User: The target is a secretion system C-terminal sorting domain-containing protein from an unclassified Runella, possibly just one domain of it.

Target sequence: MTDNGLFATVLPNPVTNMLRLKIQDSKGQVVQTVLTDASGRQVMGRKFVPETNTHQEEFGVSELPTGMYFLKVTTADQQATLKVVKVQ

Starting minibinder: SKRKVANRLLNKLGAAVNEYPTGSDEAKEKAKRESRAELRSYIDEGLLSPSDIREILESVKRKAREMLPEEYGEAAAELLDFLLEFVEEELNQ

The two are predicted to dock like this:
């Protein structure tokens, strides 16, 4: 068991304006992110390739309605889902 | 496979670490119980050994401290230390 697993954090959570995603150990892999609302509808999406072992992406969410969201982070062989609470 | 199970656990612990620092006392106790029960099931089903789980928990603790602000990393470590205590008891049986 090594550090090859997908590990991601989001801050702040709850969030008002800007959601910061940090991802570790995905350098050189295509990362797909999909933010869905509570009904499962995609409200944002982004694809990127981290250039370093710890990589950060920022998502502007100020115009999203308050509520619960889910950020699905996917690589070729792994996925993680993070609960995000949008306030104000 | 063992690697796939380990990655699933790592991903679930990452999600727990993301929620735990700002949880209510009740949410934190629930997180501890549910995480421990999941580790128990992995052990009982032979999917991961206590030693495998210890290695994963220590990796998540290190990653949380590297990636989160200090106070959030310390709070996340509370959950992980609770789970490490459980795993150490299993290793000493």

How does the binder sit?

Advisor: Its first helix runs along the target's strands, with Asn11 and Asn18 hydrogen-bonding to the backbone of target Gln79 and Val10. From the third helix, Lys63 and Met67 rest on target Phe7, while Arg62 and Lys63 pair with target Asp3 and Asp25. The following loop and fourth helix cover target Leu11. All structures and binding outcomes here are computed, not measured.

User: The first trial puts tyrosine in place of Val17 and aspartate in place of Glu66. Is predicted binding up, down or flat?

Advisor: Down, sharply, with no reliable pose. Val17, in the first helix, only grazes target Phe7, and may lack room for a ring. Glu66, in the third, hydrogen-bonds to target Gln24, which a shorter aspartate might not reach.

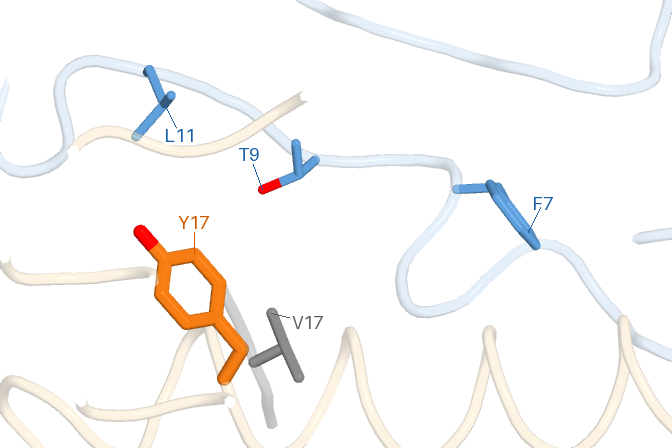
Tyrosine in place of Val17 near target Phe7, Thr9 and Leu11, with the old side chain gray, the new orange and target residues blue. Only one of the repeated predictions is pictured each time, with dashes for its possible hydrogen bonds; the text counts only contacts that most of the models share.

User: How would you label lysine in place of both Arg3 and Glu66: gain, loss or neutral?

Advisor: A predicted loss, and the binder's placement becomes uncertain. Arg3, early in the first helix, just brushes target Asn4. Reversing the charge at 66 may disturb the bond to target Gln24, though neither replacement is tested alone.

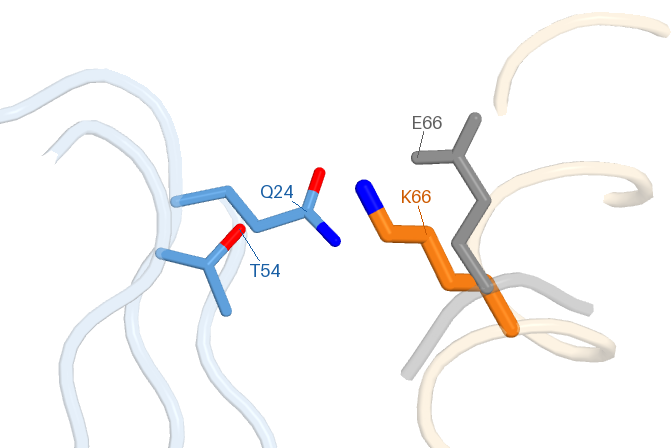
Lysine in place of Glu66, with target Gln24 and Thr54.

User: What do phenylalanine in place of Lys2 and asparagine in place of Arg3 do to binding?

Advisor: They are predicted to impair it. Lys2 lies against target Met1, which could in principle suit a ring, but no dependable complex emerges. Losing two positive charges near the target's acidic N-terminal loop may matter.

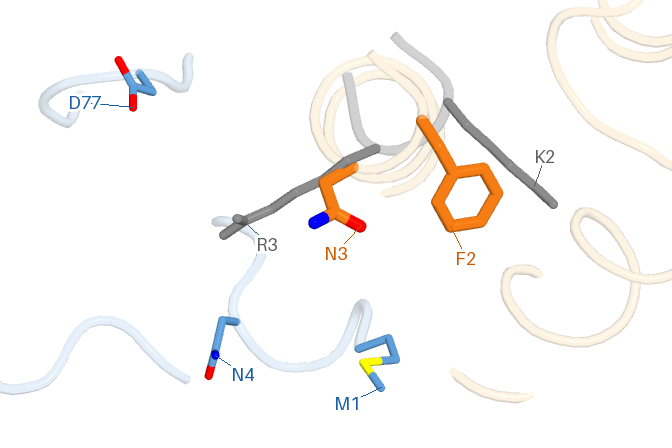
Phenylalanine in place of Lys2 and asparagine in place of Arg3, with target Met1, Asn4 and Asp77.

User: Do alanine in place of Lys2 and isoleucine in place of Leu10 raise, lower or preserve binding?

Advisor: They lower it in the prediction, leaving the pose unresolved. Alanine offers target Met1 little surface. Leu10, in the first helix, sits against target Gly5, and isoleucine's branch near the backbone may fit less well there.

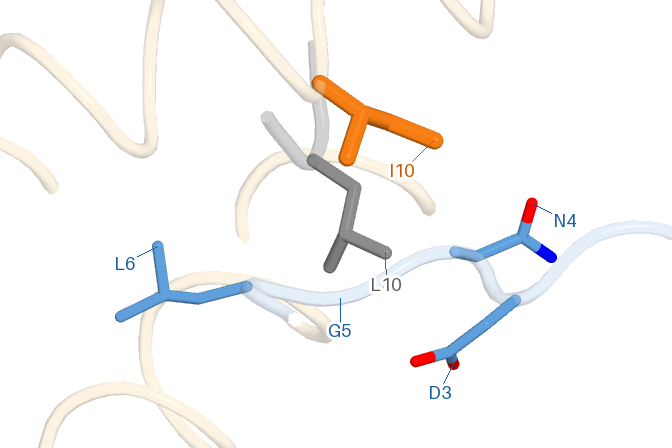
Isoleucine in place of Leu10, with target Asp3, Asn4, Gly5 and Leu6.

User: Predict target engagement with phenylalanine in place of Leu10, arginine in place of Ala15 and proline in place of Lys63.

Advisor: Probably much weaker, with no credible docking. Proline is the natural suspect: it disrupts helices and cannot reproduce Lys63's bonds to target Gln24 and Asp25. Arginine may also crowd target Thr81 and Leu82, which Ala15 skims from the first helix. Phenylalanine's own effect stays hidden.

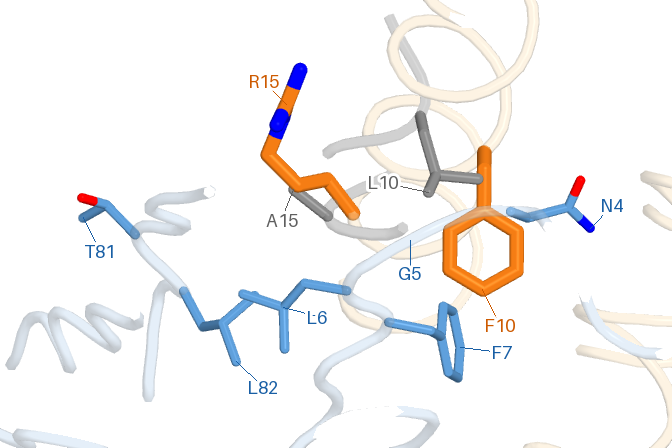
Phenylalanine in place of Leu10 and arginine in place of Ala15, with target Gly5, Phe7, Thr81 and Leu82.

User: With leucine in place of Asp52 and tryptophan in place of Tyr72, is binding up, down or flat?

Advisor: Down, by prediction. Asp52, in the third helix, touches target Met1, and Tyr72, in the fourth, touches target Leu11. Hydrophobic replacements seem reasonable for both partners, but without a settled pose the contacts cannot explain the decline.

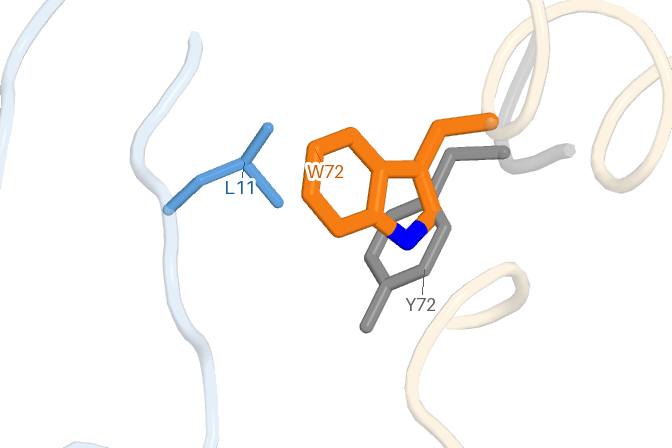
Tryptophan in place of Tyr72, with target Leu11.

User: Is glutamine in place of Asn18, with serine in place of Thr22, a gain, a loss or neutral?

Advisor: A large predicted loss. Glutamine lengthens the amide side chain that bonds to target Val10, while serine removes a methyl from a first-helix residue glancing off target Asn13. Both are mild changes, and no trustworthy pose shows what goes amiss.

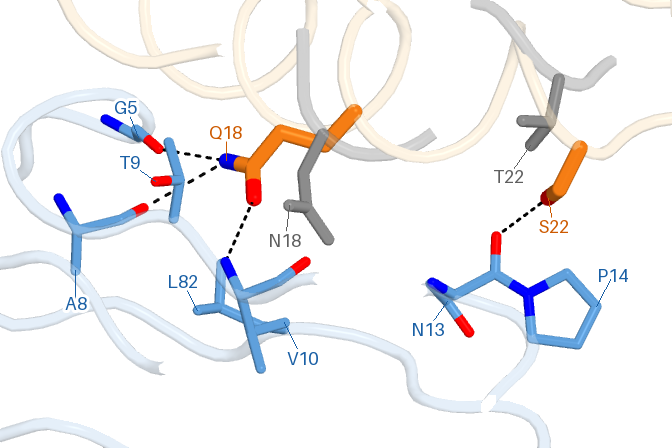
Glutamine in place of Asn18 and serine in place of Thr22, with target Ala8, Thr9, Val10 and Asn13.

User: Explain the effect of phenylalanine in place of Leu48 and tyrosine in place of Met67.

Advisor: They severely impair modelled binding, and the pose is unclear. Leu48 is a loop residue with no lasting target contact. Flexible Met67 nestles among target Phe7, Thr9, Lys22, Ile23 and Gln24, where tyrosine may be too large.

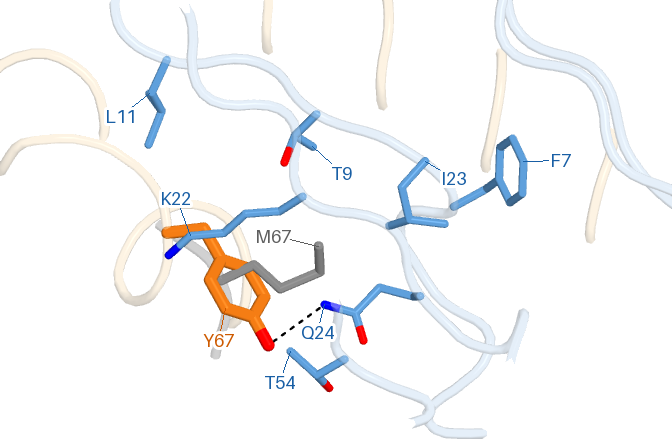
Tyrosine in place of Met67, with target Phe7, Thr9, Lys22, Ile23 and Gln24.

User: Would glutamine in place of Glu19 and methionine in place of Glu55 raise, lower or preserve binding?

Advisor: They are expected to lower it, with no firm placement. Glu19, in the first helix, meets target Lys83, so neutralizing it may forfeit an attraction. Glu55, in the third, has only marginal contact with target Met1.

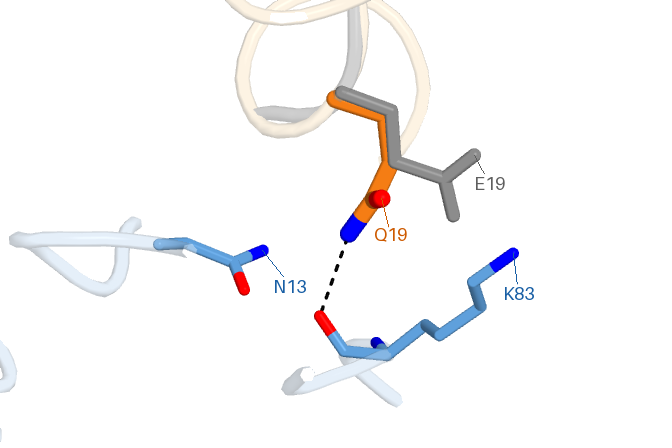
Glutamine in place of Glu19, with target Asn13 and Lys83.

User: What happens to engagement with tyrosine in place of Leu10, glutamine in place of Asn18 and histidine in place of Met67?

Advisor: It is probably much stronger, and this becomes the incumbent. Gln18 hydrogen-bonds to the backbone of both target Ala8 and Val10 and leans on Thr9, so its longer reach seems to suit this strand. Tyr10 lightly touches target Gly5, Leu6, Phe7 and Gln78. His67 keeps target Phe7 and Gln24 but drops methionine's other partners.

Elsewhere, Val60, Glu66 and Leu68 lose their respective contacts with target Phe7, Gln24 and Leu11. Since Gln18 also appears in the earlier, poorer pairing with Ser22, the credit belongs to the combination.

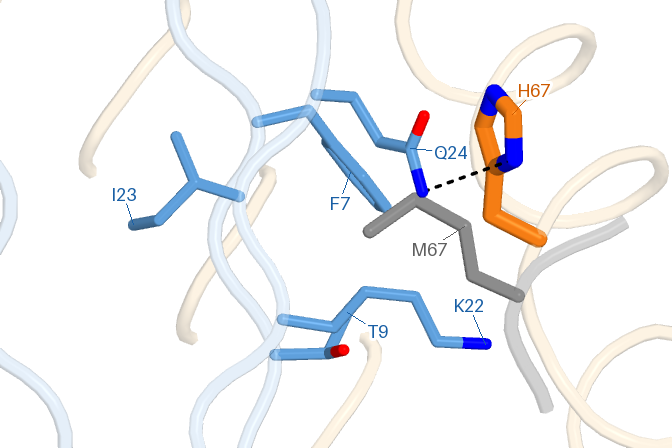
Histidine in place of Met67, with target Phe7, Thr9, Lys22, Ile23 and Gln24.

User: On that incumbent, take lysine in place of Arg3 and leucine in place of Gln18. Up, down or flat?

Advisor: Far down in the prediction, with no convincing pose. Arg3 has no persistent target contact here. Leucine's side chain cannot hydrogen-bond, so losing Gln18's links to target Ala8 and Val10 is the likelier cause.

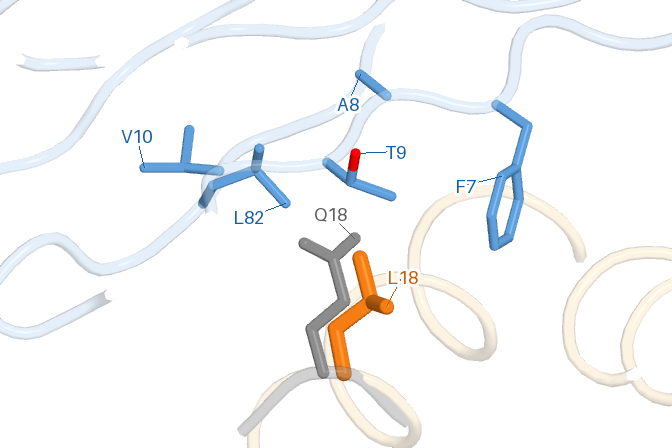
Leucine in place of Gln18, laid onto the earlier design's pose, with target Ala8, Thr9 and Val10.

User: Label glutamine in place of Asn7, tryptophan in place of Asn11 and aspartate in place of Glu19: gain, loss or neutral?

Advisor: A large computed loss. In the first helix, Gln7 trades packing against target Gln78 for a hydrogen bond through its own backbone. Trp11 keeps target Gln79 and Ala80, adds Leu6, Val73 and Gln78, and bonds to Leu6's backbone. Asp19 still touches target Lys83 but lacks Glu19's salt bridge. The interface gains contacts overall, so these hardly explain the result.

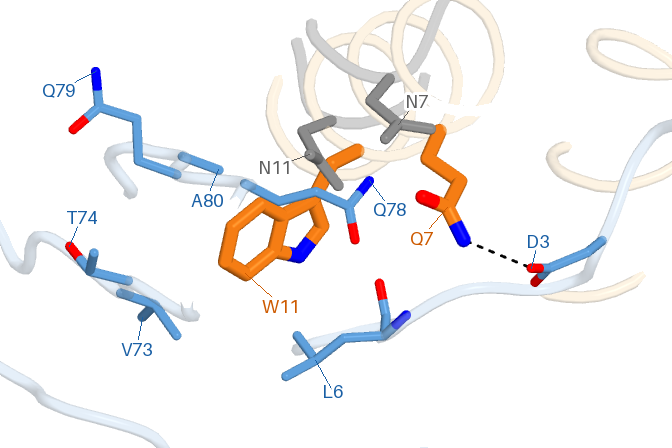
Tryptophan in place of Asn11 and glutamine in place of Asn7, with target Leu6, Val73, Gln78, Gln79 and Ala80.

User: How do aspartate in place of Glu19 and threonine in place of Ser59 affect binding?

Advisor: They enhance predicted binding, and both are carried forward. Asp19 again touches target Lys83 without the salt bridge, which therefore looks dispensable. Thr59, in the third helix, grazes target Asp3, where serine made no regular contact. Tyr10 and Lys63 gain hydrogen bonds to the backbone of target Leu6 and Gly5, respectively, perhaps seating that loop better. The previous trial's loss now points more toward Gln7 or Trp11.

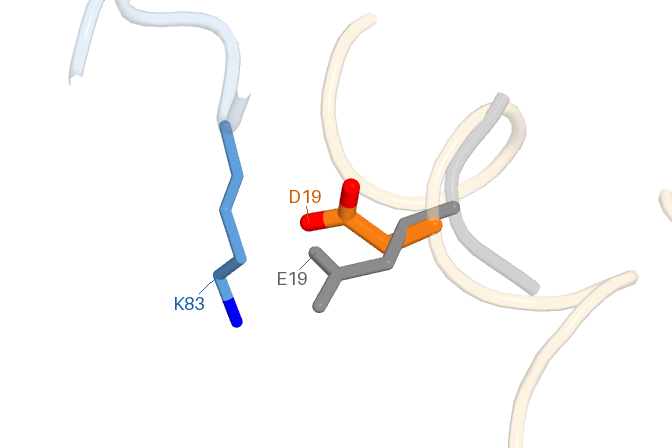
Aspartate in place of Glu19, with target Lys83.

User: Do tyrosine in place of Arg3, phenylalanine in place of Glu55 and tyrosine in place of Leu68 raise, lower or preserve binding?

Advisor: They lower it greatly, as modelled, and no clear pose remains. Arg3 is still free of the target, but Glu55 rests on target Met1 and the loop residue Leu68 on target Thr9. Rings may crowd either spot.

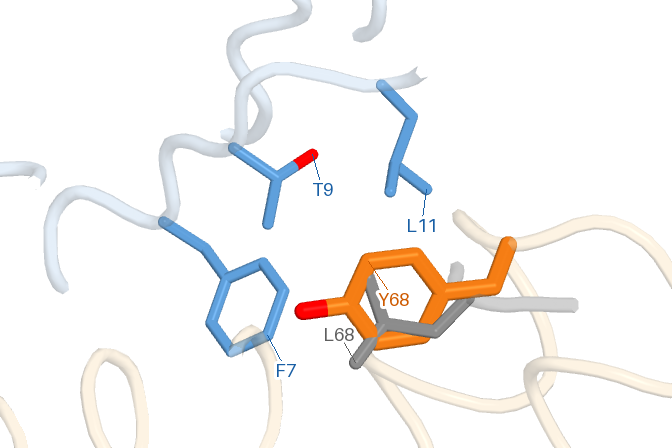
Tyrosine in place of Leu68, with target Phe7, Thr9 and Leu11.

User: Predict the consequence of valine in place of Ala15 and aspartate in place of Ala75.

Advisor: Probably stronger engagement, and both join the incumbent. Where alanine only skimmed target Thr81 and Leu82, valine sits against both and Ala80, apparently filling a small gap. Position 75, in the fourth helix, has no consistent target contact before or after, though an indirect effect is possible. The gain comes despite Asn11 leaving target Ala80, Leu68 leaving target Thr9 and Gln18 losing its bond to target Val10.

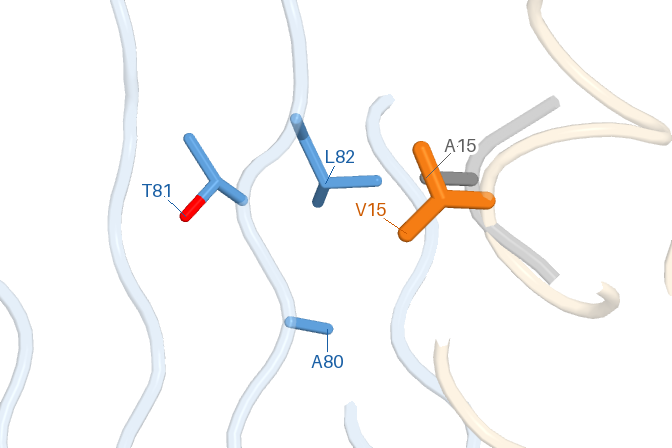
Valine in place of Ala15, with target Ala80, Thr81 and Leu82.

User: With threonine in place of Gln18 and alanine in place of Pro69, is binding up, down or flat?

Advisor: Steeply down in the model, and the docking is uncertain. Threonine may be too short to bond to target Ala8's backbone. Alanine removes the proline ring that touches target Leu11 and may loosen the binder's loop.

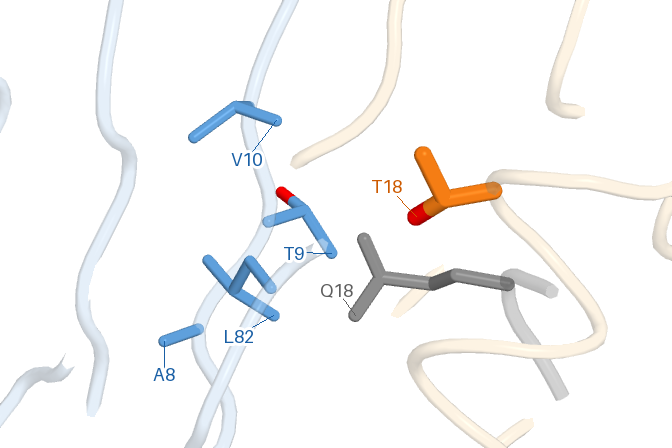
Threonine in place of Gln18, with target Ala8, Thr9 and Val10.

User: Gain, loss or neutral for leucine in place of both Thr59 and Tyr72?

Advisor: A large predicted loss. Leu59 presses on target Asp3, which threonine merely brushed, while Leu72 keeps only a faint touch on target Leu11. Leu68 regains target Thr9, but Lys63's salt bridge to target Asp3, Tyr10's bond to target Leu6 and Asn7's contact with target Gln78 disappear. A hydrophobic group against that aspartate may unsettle the target's loop.

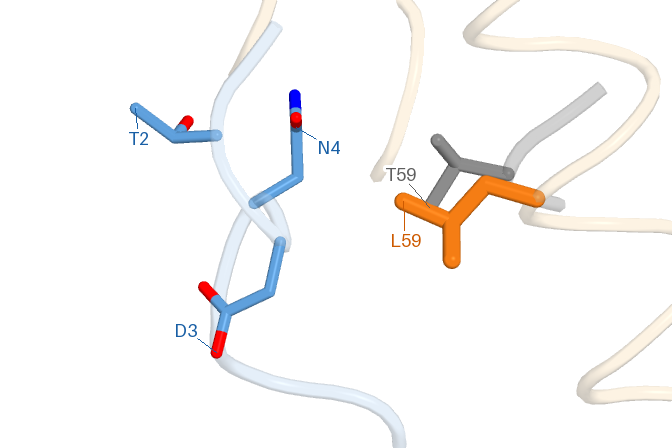
Leucine in place of Thr59, with target Thr2, Asp3 and Asn4.

User: Which design is best overall, and what does this target want?

Advisor: The best carries Tyr10, Val15, Gln18, Asp19, Thr59, His67 and Asp75. It is predicted to bind far better than the start, with a confidently modelled interface.

Final sequence: SKRKVANRLYNKLGVAVQDYPTGSDEAKEKAKRESRAELRSYIDEGLLSPSDIREILETVKRKAREHLPEEYGEDAAELLDFLLEFVEEELNQ

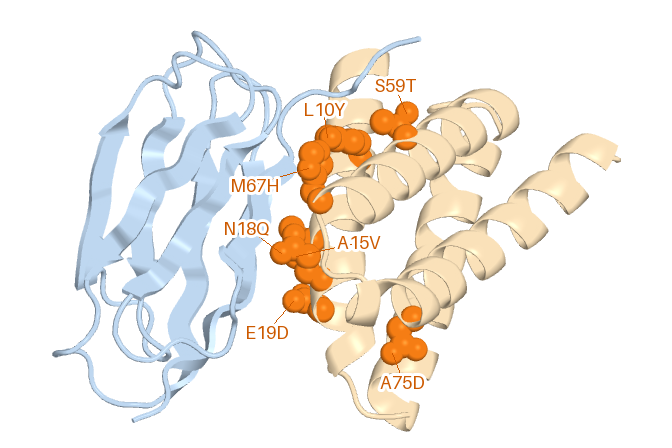
The final complex, target pale blue and binder pale orange, with side chains that differ from the start as orange spheres.

The predictions favor polar side chains that reach the target's backbone: Tyr10 to Gly5 and Leu6, Asn11 to Leu6, Gln18 to Ala8, and Glu55 to Met1. They favor a long positive side chain at 63, where lysine pairs with target Asp3 and Asp25, bonds to Gly5 and lies on Phe7. Compact residues supply further packing: Asn7 on target Gln78, Val15 on target Ala80 through Leu82, His67 on target Phe7 and Gln24, and Pro69 on target Leu11.

They disfavor proline at 63, leucine or threonine at 18, leucine at 59, and large rings at 11, 17, 55, 67 or 68. Every replacement is tested alongside others, so these preferences remain inferences.